# Editing a helical minibinder against shikimate kinase

The binder covers a mixed surface of shikimate kinase, from a bacterium of the Terrabacteria group. Helices and loops there present hydrophobic side chains among acidic residues and several arginines. The binder is a 63-residue miniprotein with two helices.

Target sequence: MARVPERNVVLTGFMGSGKTTVGRLVARELGWTFVDTDDVIVARHRPIDAIFAEQGEEAFRAFEREVAAEVARSQHHVIATGGRMLLDPANADALTATGRVFCLAASADEIVRRLTADVDGPVRPLLAGDDPAAAVARLLNERAEGYGQFEQVHTANDSPEAVAARIIRLHRSPARLDDGPRPPADFGACGT

Starting binder: SIEELKKTIEEKANEIEELFKEYRKLRKEKKKGDKVDGKIYLTELKIMKGLKELIKLQKKLAQ

Modelled complex:
Amino acid sequence: MARVPERNVVLTGFMGSGKTTVGRLVARELGWTFVDTDDVIVARHRPIDAIFAEQGEEAFRAFEREVAAEVARSQHHVIATGGRMLLDPANADALTATGRVFCLAASADEIVRRLTADVDGPVRPLLAGDDPAAAVARLLNERAEGYGQFEQVHTANDSPEAVAARIIRLHRSPARLDDGPRPPADFGACGT
Amino acid sequence: SIEELKKTIEEKANEIEELFKEYRKLRKEKKKGDKVDGKIYLTELKIMKGLKELIKLQKKLAQ
């Protein structure tokens, strides 16, 4: 691989999977622009819960669709997506047409640690039987639908820098080997 | 106080369980064809925010 492909890098995955941290590092390394689609929606309109309360679900999905179409036309972008944006086929089609999608897969324990990384102190077993990791695991299990269609990048408790480096290496990888211009029986020579 | 902190933790845990009940209800509505993906996302955000707050409170109690 001699060059970085022009296709955008699109990150998806559950909240706390590290999309924003990893995405900023990938953008910095590539010299590209970082965008978080939820941040764009909030900046243009209002907090997400206020959108639902005042304008309803259809408005939120319309805002997502507008941002998806806009960032799909961008070049040299690293795009962190939210709001189950990529489960909408129109949004997925737009973003995959000009970008390569990576789903960051983090364990429940890893997500919990990231959610509270700004709070110093030892991790202790929960009192009264509450277990945030088990609650996150329930939520991850209940939302696994649809994300399996995307290329998975397991964070595996690696540093954000290591995950970003892996995404860059994957992004530089050839999509596939192409046969030559003459498809006789060799690669195109499938006797199917 | 420790008693006030324990009460706040219990209230937050109950709030999170109610959000999980709402989340499961929305998932059933989606299976029936209702357009609820945005509401599902909002509920996921609320659950994760609540869990972050609960963990902070539990760490505070452990001090």
């Amino acid at each position: 691989m001699a060059r970085v492909p022009e296709r955008n890098v699109v990150l998806t995955g559950f909240m706390g999977s590290g999309k924003t941290t990893v995405g900023r590092l990938v953008a910095r390394e590539l010299g590209w622009t970082f965008v978080d689609t939820d941040d764009v929606i909030v900046a243009r309109h209002r907090p997400i819960d206020a959108i639902f309360a005042e304008q309803g679900e259809e408005a939120f999905r319309a805002f997502e669709r507008e941002v998806a179409a806009e960032v799909a036309r961008s070049q040299h972008h690293v795009i962190a997506t939210g709001g189950r944006m990529l489960l909408d086929p129109a949004n997925a089609d737009a973003l995959t047409a000009t970008g390569r999608v990576f789903c960051l897969a983090a364990s429940a324990d890893e997500i919990v640690r990231r959610l509270t990384a700004d709070v110093d102190g030892p991790v202790r077993p929960l009192l009264a039987g509450d277990d945030p990791a088990a609650a996150v695991a329930r939520l991850l299990n209940e939302r696994a639908e649809g994300y399996g269609q995307f290329e998975q990048v397991h964070t595996a408790n690696d540093s954000p820098e290591a995950v970003a480096a892996r995404i860059i290496r994957l992004h530089r990888s050839p999509a596939r080997l192409d046969d030559g211009p003459r498809p006789p029986a060799d690669f195109g020579a499938c006797g199917t | 106080s420790i008693e006030e902190l324990k009460k706040t933790i219990e209230e937050k845990a109950n709030e999170i369980e109610e959000l999980f009940k709402e989340y499961r209800k929305l998932r059933k509505e989606k299976k029936k064809g209702d357009k609820v993906d945005g509401k599902i996302y909002l509920t996921e955000l609320k659950i994760m925010k609540g869990l972050k707050e609960l963990i902070k409170l539990q760490k505070k109690l452990a001090q």

All structures and binding effects described here are computed, not measured. Each step edits the template, the best design so far, and its edits are carried forward only if they improve the prediction. Edited positions always belong to the binder.

## Step 1: Y41M

The model says Y41M weakens the interface. On helix 2, Y41 packs against target D38, F60, G82 and R84 and hydrogen-bonds to D38. Methionine has neither ring nor hydroxyl, which may explain why the variant cannot be placed reliably.

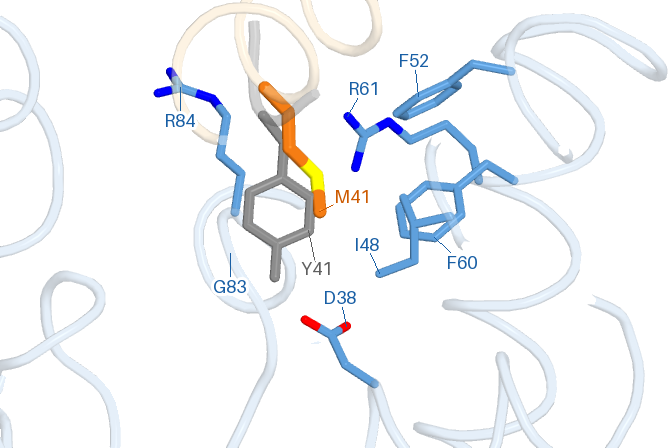
Y41M near target D38, F60 and R84, with the old side chain gray, the new one orange and target residues blue. Here and below, any dashes link polar atoms that lie close in one sampled model; the text counts only contacts that most of the models share.

## Step 2: Y41W

If Y41W is introduced, the predicted verdict is impaired binding. Tryptophan is aromatic but bulkier, and it lacks the hydroxyl that tyrosine offers target D38. Its placement is also uncertain, suggesting that a ring alone is not enough.

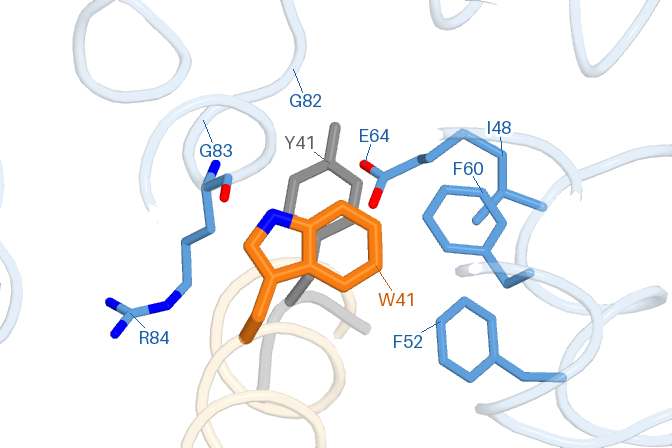
Y41W with target F52, F60, G82 and R84.

## Step 3: F20A

The F20A form is predicted to grip the target less tightly. F20, on helix 1, rests against target A135, R138 and L139. No dependable pose emerges, but alanine presumably gives up that packing and offers nothing in exchange.

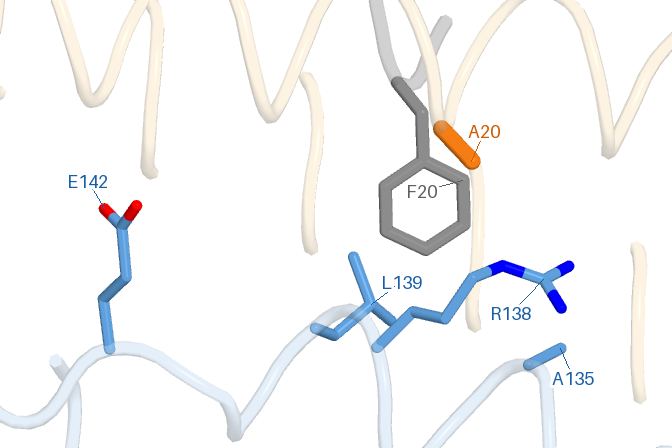
F20A with target A135, R138 and L139.

## Step 4: I9Y

With I9Y in place, the modelled binder appears roughly to match the template. I9, early in helix 1, has no lasting target contact. Tyrosine reaches target L127 and D130 and hydrogen-bonds to the D130 backbone. These additions bring no clear benefit, so the edit is set aside.

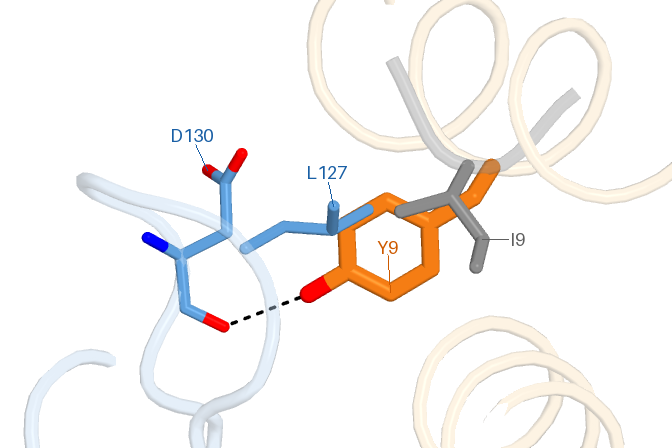
I9Y with target L127 and D130.

## Step 5: A62K

A62K likely disfavors complex formation in the model. A62, at the end of helix 2, lies against target R124. Lysine could bring crowding and a repelling charge, though the variant's pose is too uncertain to confirm either.

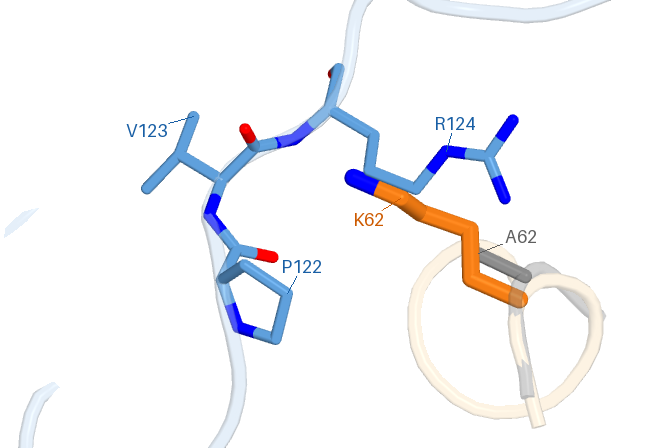
A62K overlaid on the earlier design's pose, with target P122, V123 and R124.

## Step 6: L42F

The model says L42F weakens the interface. L42 sits on helix 2 against target D49 and F52. A larger, rigid ring may not fit the space that leucine fills, but no trustworthy pose is available to show this.

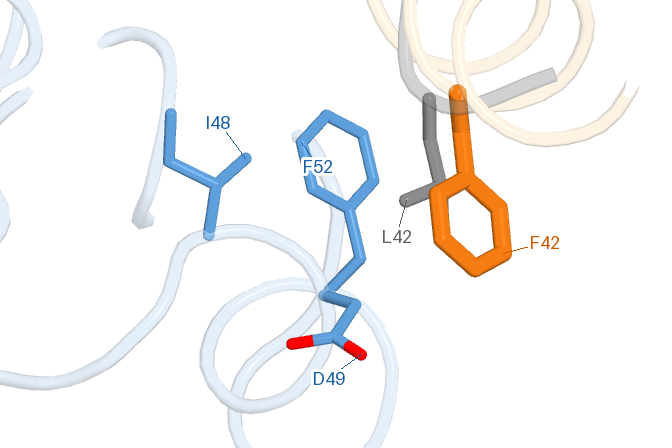
L42F with target I48, D49 and F52.

## Step 7: M48E

If M48E is introduced, the predicted verdict is severe impairment. From the middle of helix 2, M48 nestles among target F14, M15, L115, V136 and L139. The variant has no settled pose, probably because burying a carboxylate here strips away its water without supplying a polar partner.

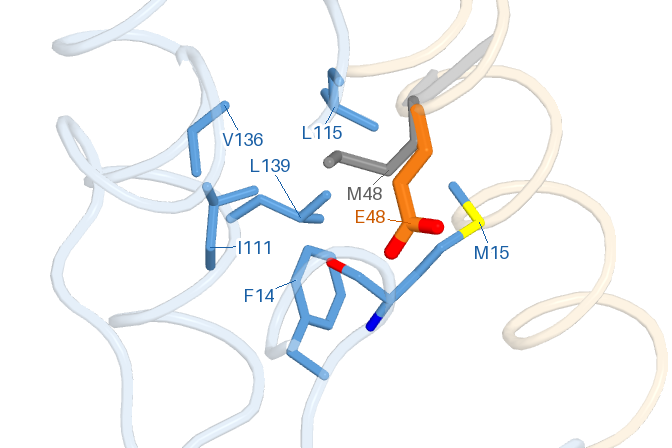
M48E overlaid on the earlier design's pose, with target F14, M15, L115, V136 and L139.

## Step 8: R24H

The R24H form is expected to grip about as tightly as the template. On helix 1, R24 lies near the like charge of target R138, whereas histidine hydrogen-bonds to target E142. The exchange looks helpful chemically, yet brings no clear gain, and R24 stays.

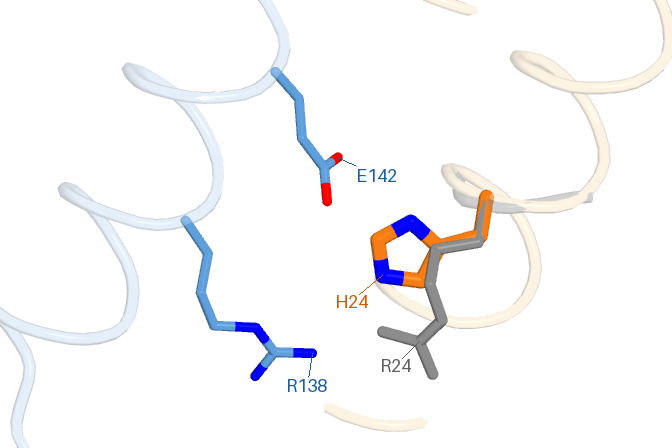
R24H with target R138 and E142.

## Step 9: E17D/G38S/L42P

With E17D/G38S/L42P in place, the modelled binder appears to fall far below the template. Beforehand, E17 forms a salt bridge with target R138, the G38 backbone hydrogen-bonds to target E57, and L42 meets target D49 and F52. The variant cannot be positioned with confidence. Proline inside helix 2 is a natural suspect, but the shortened acid and the lost glycine may also contribute.

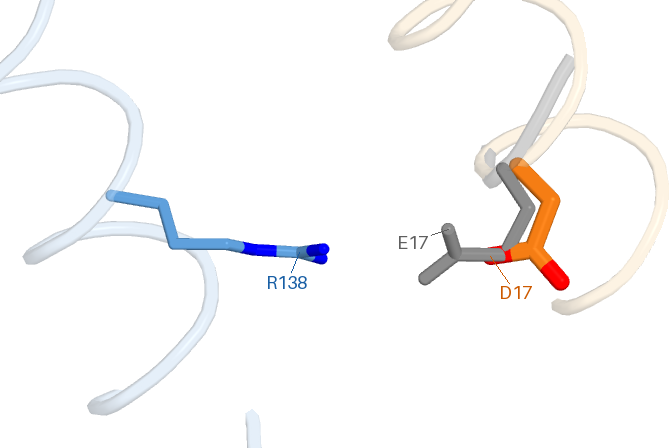
E17D overlaid on the earlier design's pose, with target R138.

## Step 10: R27N

R27N likely favors complex formation in the model. R27, on helix 1, hydrogen-bonds to the backbone of target E142 but also sits near target R84. Neutral asparagine only grazes E142, so relief from repulsion plausibly outweighs the lost bond. This variant becomes the template.

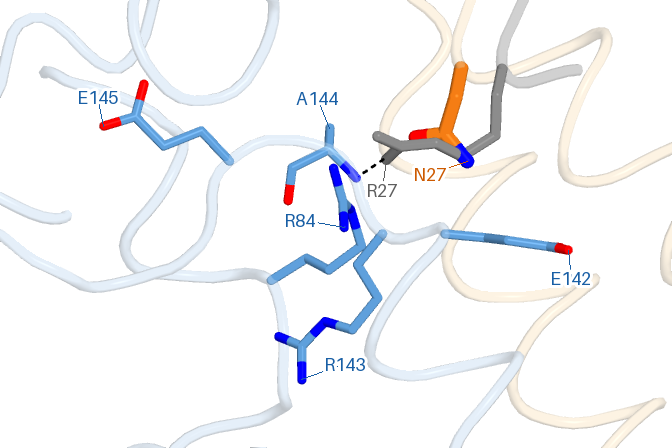
R27N with target R84, E142 and R143.

## Step 11: L45I

The model says L45I strengthens the interface, and the edit is kept. Both side chains pack from helix 2 against target M15 and I48. The unchanged partners do not explain the gain, though isoleucine's branching may fit them more snugly.

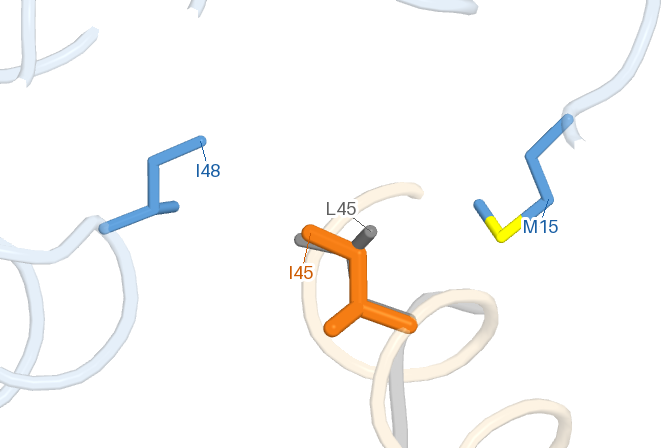
L45I with target M15 and I48.

## Step 12: I45V

If I45V is introduced, the predicted verdict is weaker binding. Valine keeps target M15 but no longer reaches target I48. Elsewhere, binder K59 gains backbone hydrogen bonds to the target, Y41 loses target G82, and E17 approaches the like charge of target D130. Position 45 seems to need isoleucine's length as well as its shape.

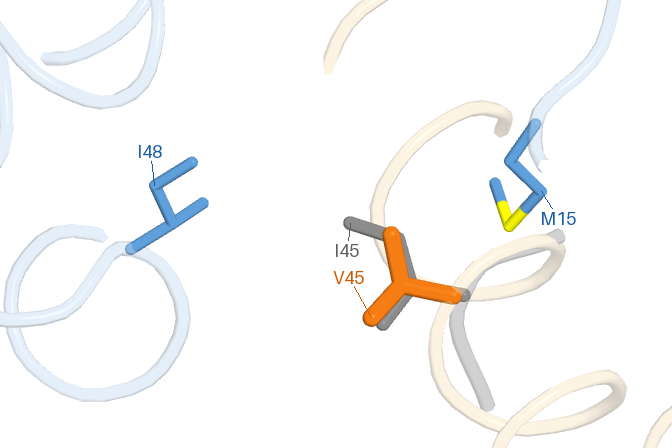
I45V with target M15 and I48.

## Step 13: I9Y/F20E/K56I

The I9Y/F20E/K56I form is predicted to grip more tightly and becomes the template. Y9 adds packing on target L127. E20 gives up the ring's contact with target A135, keeps L139 and forms a salt bridge with R138, despite lying near the acidic D130. Binder E17 meanwhile loses its own bridge to R138. On helix 2, I56 touches target V119 as lysine did. The new charge pair is an attractive explanation, but these edits arrive together and none can claim the gain alone.

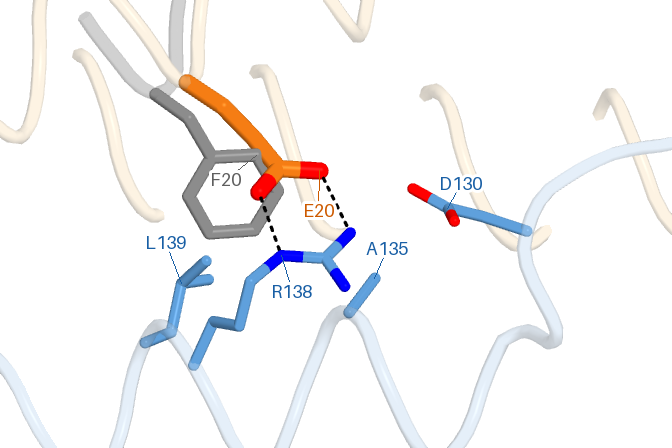
F20E with target D130, A135, R138 and L139.

## Step 14: Y23R/R24E/K59P

With Y23R/R24E/K59P in place, the modelled binder appears to underperform the template. On helix 1, R23 still packs on target L139 and E142. It trades tyrosine's hydrogen bond to the L139 backbone for a salt bridge with E142, while approaching the positive R138. E24 loses arginine's packing on E142. P59 gives up lysine's contacts with target V119, D120 and G121 and may distort the end of helix 2. Any of these could account for the decline.

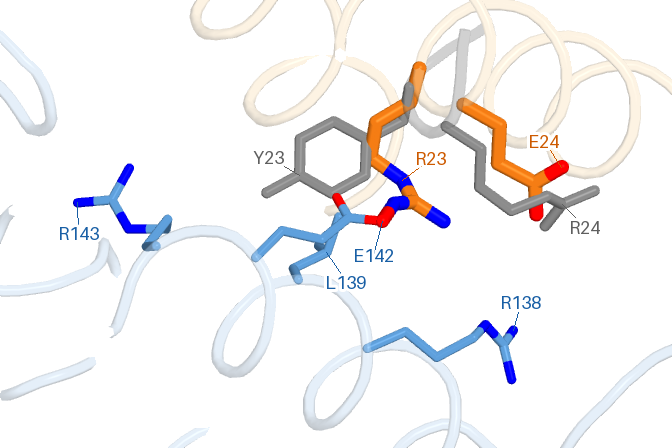
Y23R/R24E with target R138, L139, E142 and R143.

## Step 15: E10R

E10R likely leaves complex formation about unchanged in the model. Neither side chain at this helix 1 position engages the target steadily, which presumably makes the charge reversal unimportant. The template keeps E10.

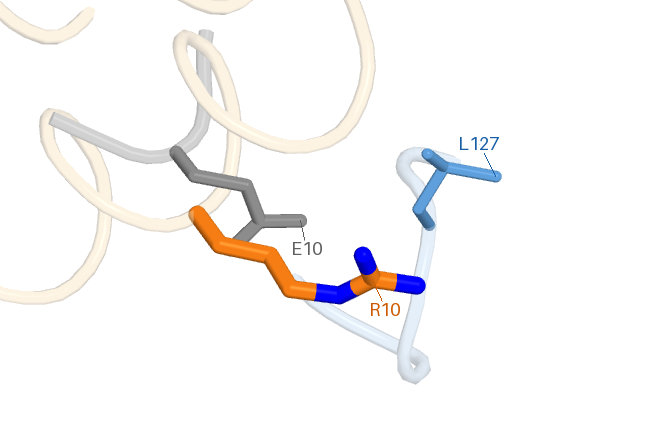
E10R with target L127.

## Step 16: E20Y

The model says E20Y weakens the interface. Tyrosine packs on target R138 and L139 and hydrogen-bonds to the A135 backbone, but the salt bridge with R138 disappears. This single edit suggests that, in the present template, pairing with the arginine is worth more than covering it with a ring. E20 stays.

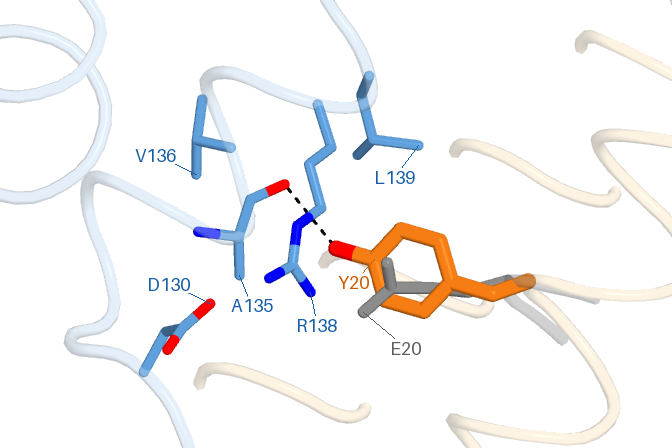
E20Y with target A135, R138 and L139.

## Step 17: L61I

If L61I is introduced, the predicted verdict is little change. L61, near the end of helix 2, touches target L126, while isoleucine has no persistent partner. That peripheral contact seems to matter little, and the template is unchanged.

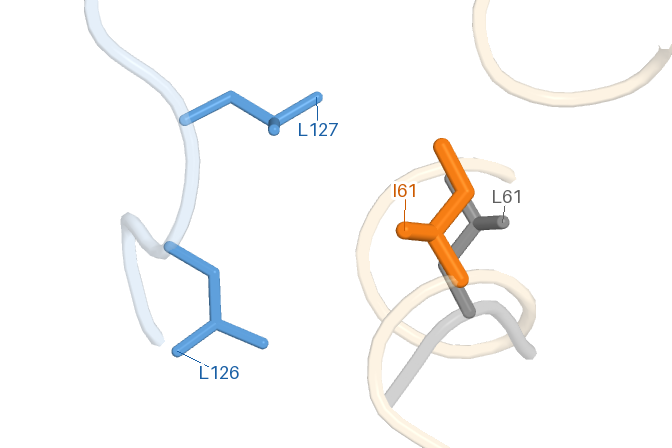
L61I with target L126 and L127.

## Step 18: Q58M

The Q58M form is predicted to grip more tightly, and the edit is kept. Q58, late in helix 2, touches target L126. Methionine instead lies against V123, R124, P125 and P132, where a flexible nonpolar chain plausibly suits the valine and prolines. Elsewhere, binder M48 regains target L115 and Y9 gains a hydrogen bond to the L126 backbone, while K52 loses a salt bridge with target D118.

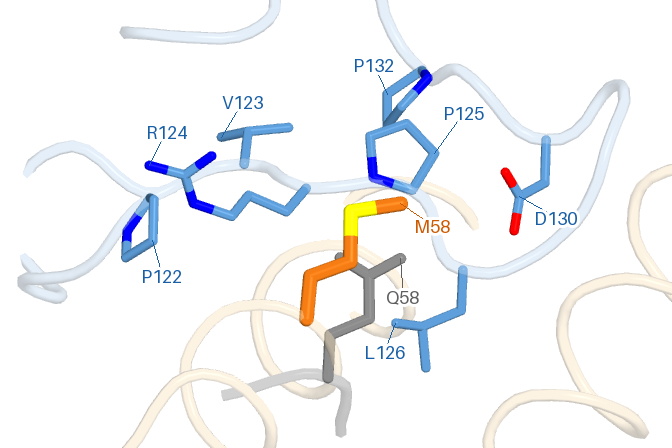
Q58M with target V123, R124, P125, L126 and P132.

## The resulting design

The best design carries I9Y/F20E/R27N/L45I/K56I/Q58M. It is predicted to bind far better than the starting binder, with a confidently modelled interface.

Final binder: SIEELKKTYEEKANEIEELEKEYRKLNKEKKKGDKVDGKIYLTEIKIMKGLKELIILMKKLAQ

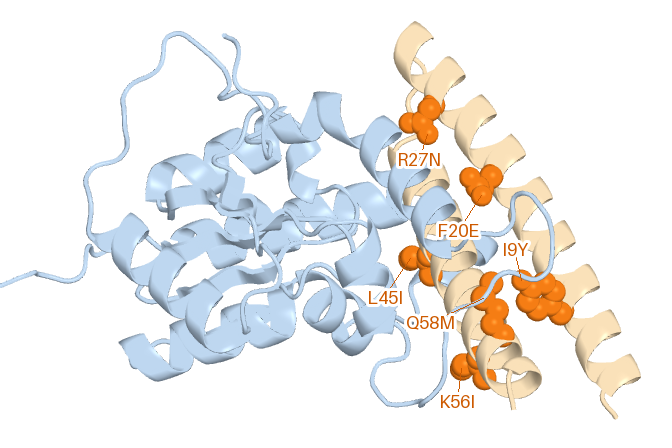
The whole final complex, with the target pale blue, the binder pale orange and side chains that differ from the start shown as orange spheres.

## What this target wants from a binder

The predictions favor a closely fitted helix 2. Binder position 41 prefers tyrosine, which combines packing with a hydrogen bond to target D38. Leucine suits position 42, isoleucine suits 45, and methionine at 48 fills the hydrophobic patch around target F14, M15, L115 and V136. Another methionine at 58 suits the loop around target V123 and P125.

Around this core, the predictions favor charges that complement the target's arginines. Binder E20 pairs with target R138, and neutral N27 avoids repelling R84. Binder D37 and E44 also pair with R84, and E44 with R143, though neither binder residue is tested by an edit. Y9 and I56 are retained without proof of individual benefit, while positions 10, 24 and 61 tolerate the single edits tried.

The predictions argue against a buried charge at 48, a larger ring at 41 or 42, a smaller side chain at 45, alanine at 20 and lysine at 62. Prolines in helix 2 are also best avoided, although they appear only alongside other edits.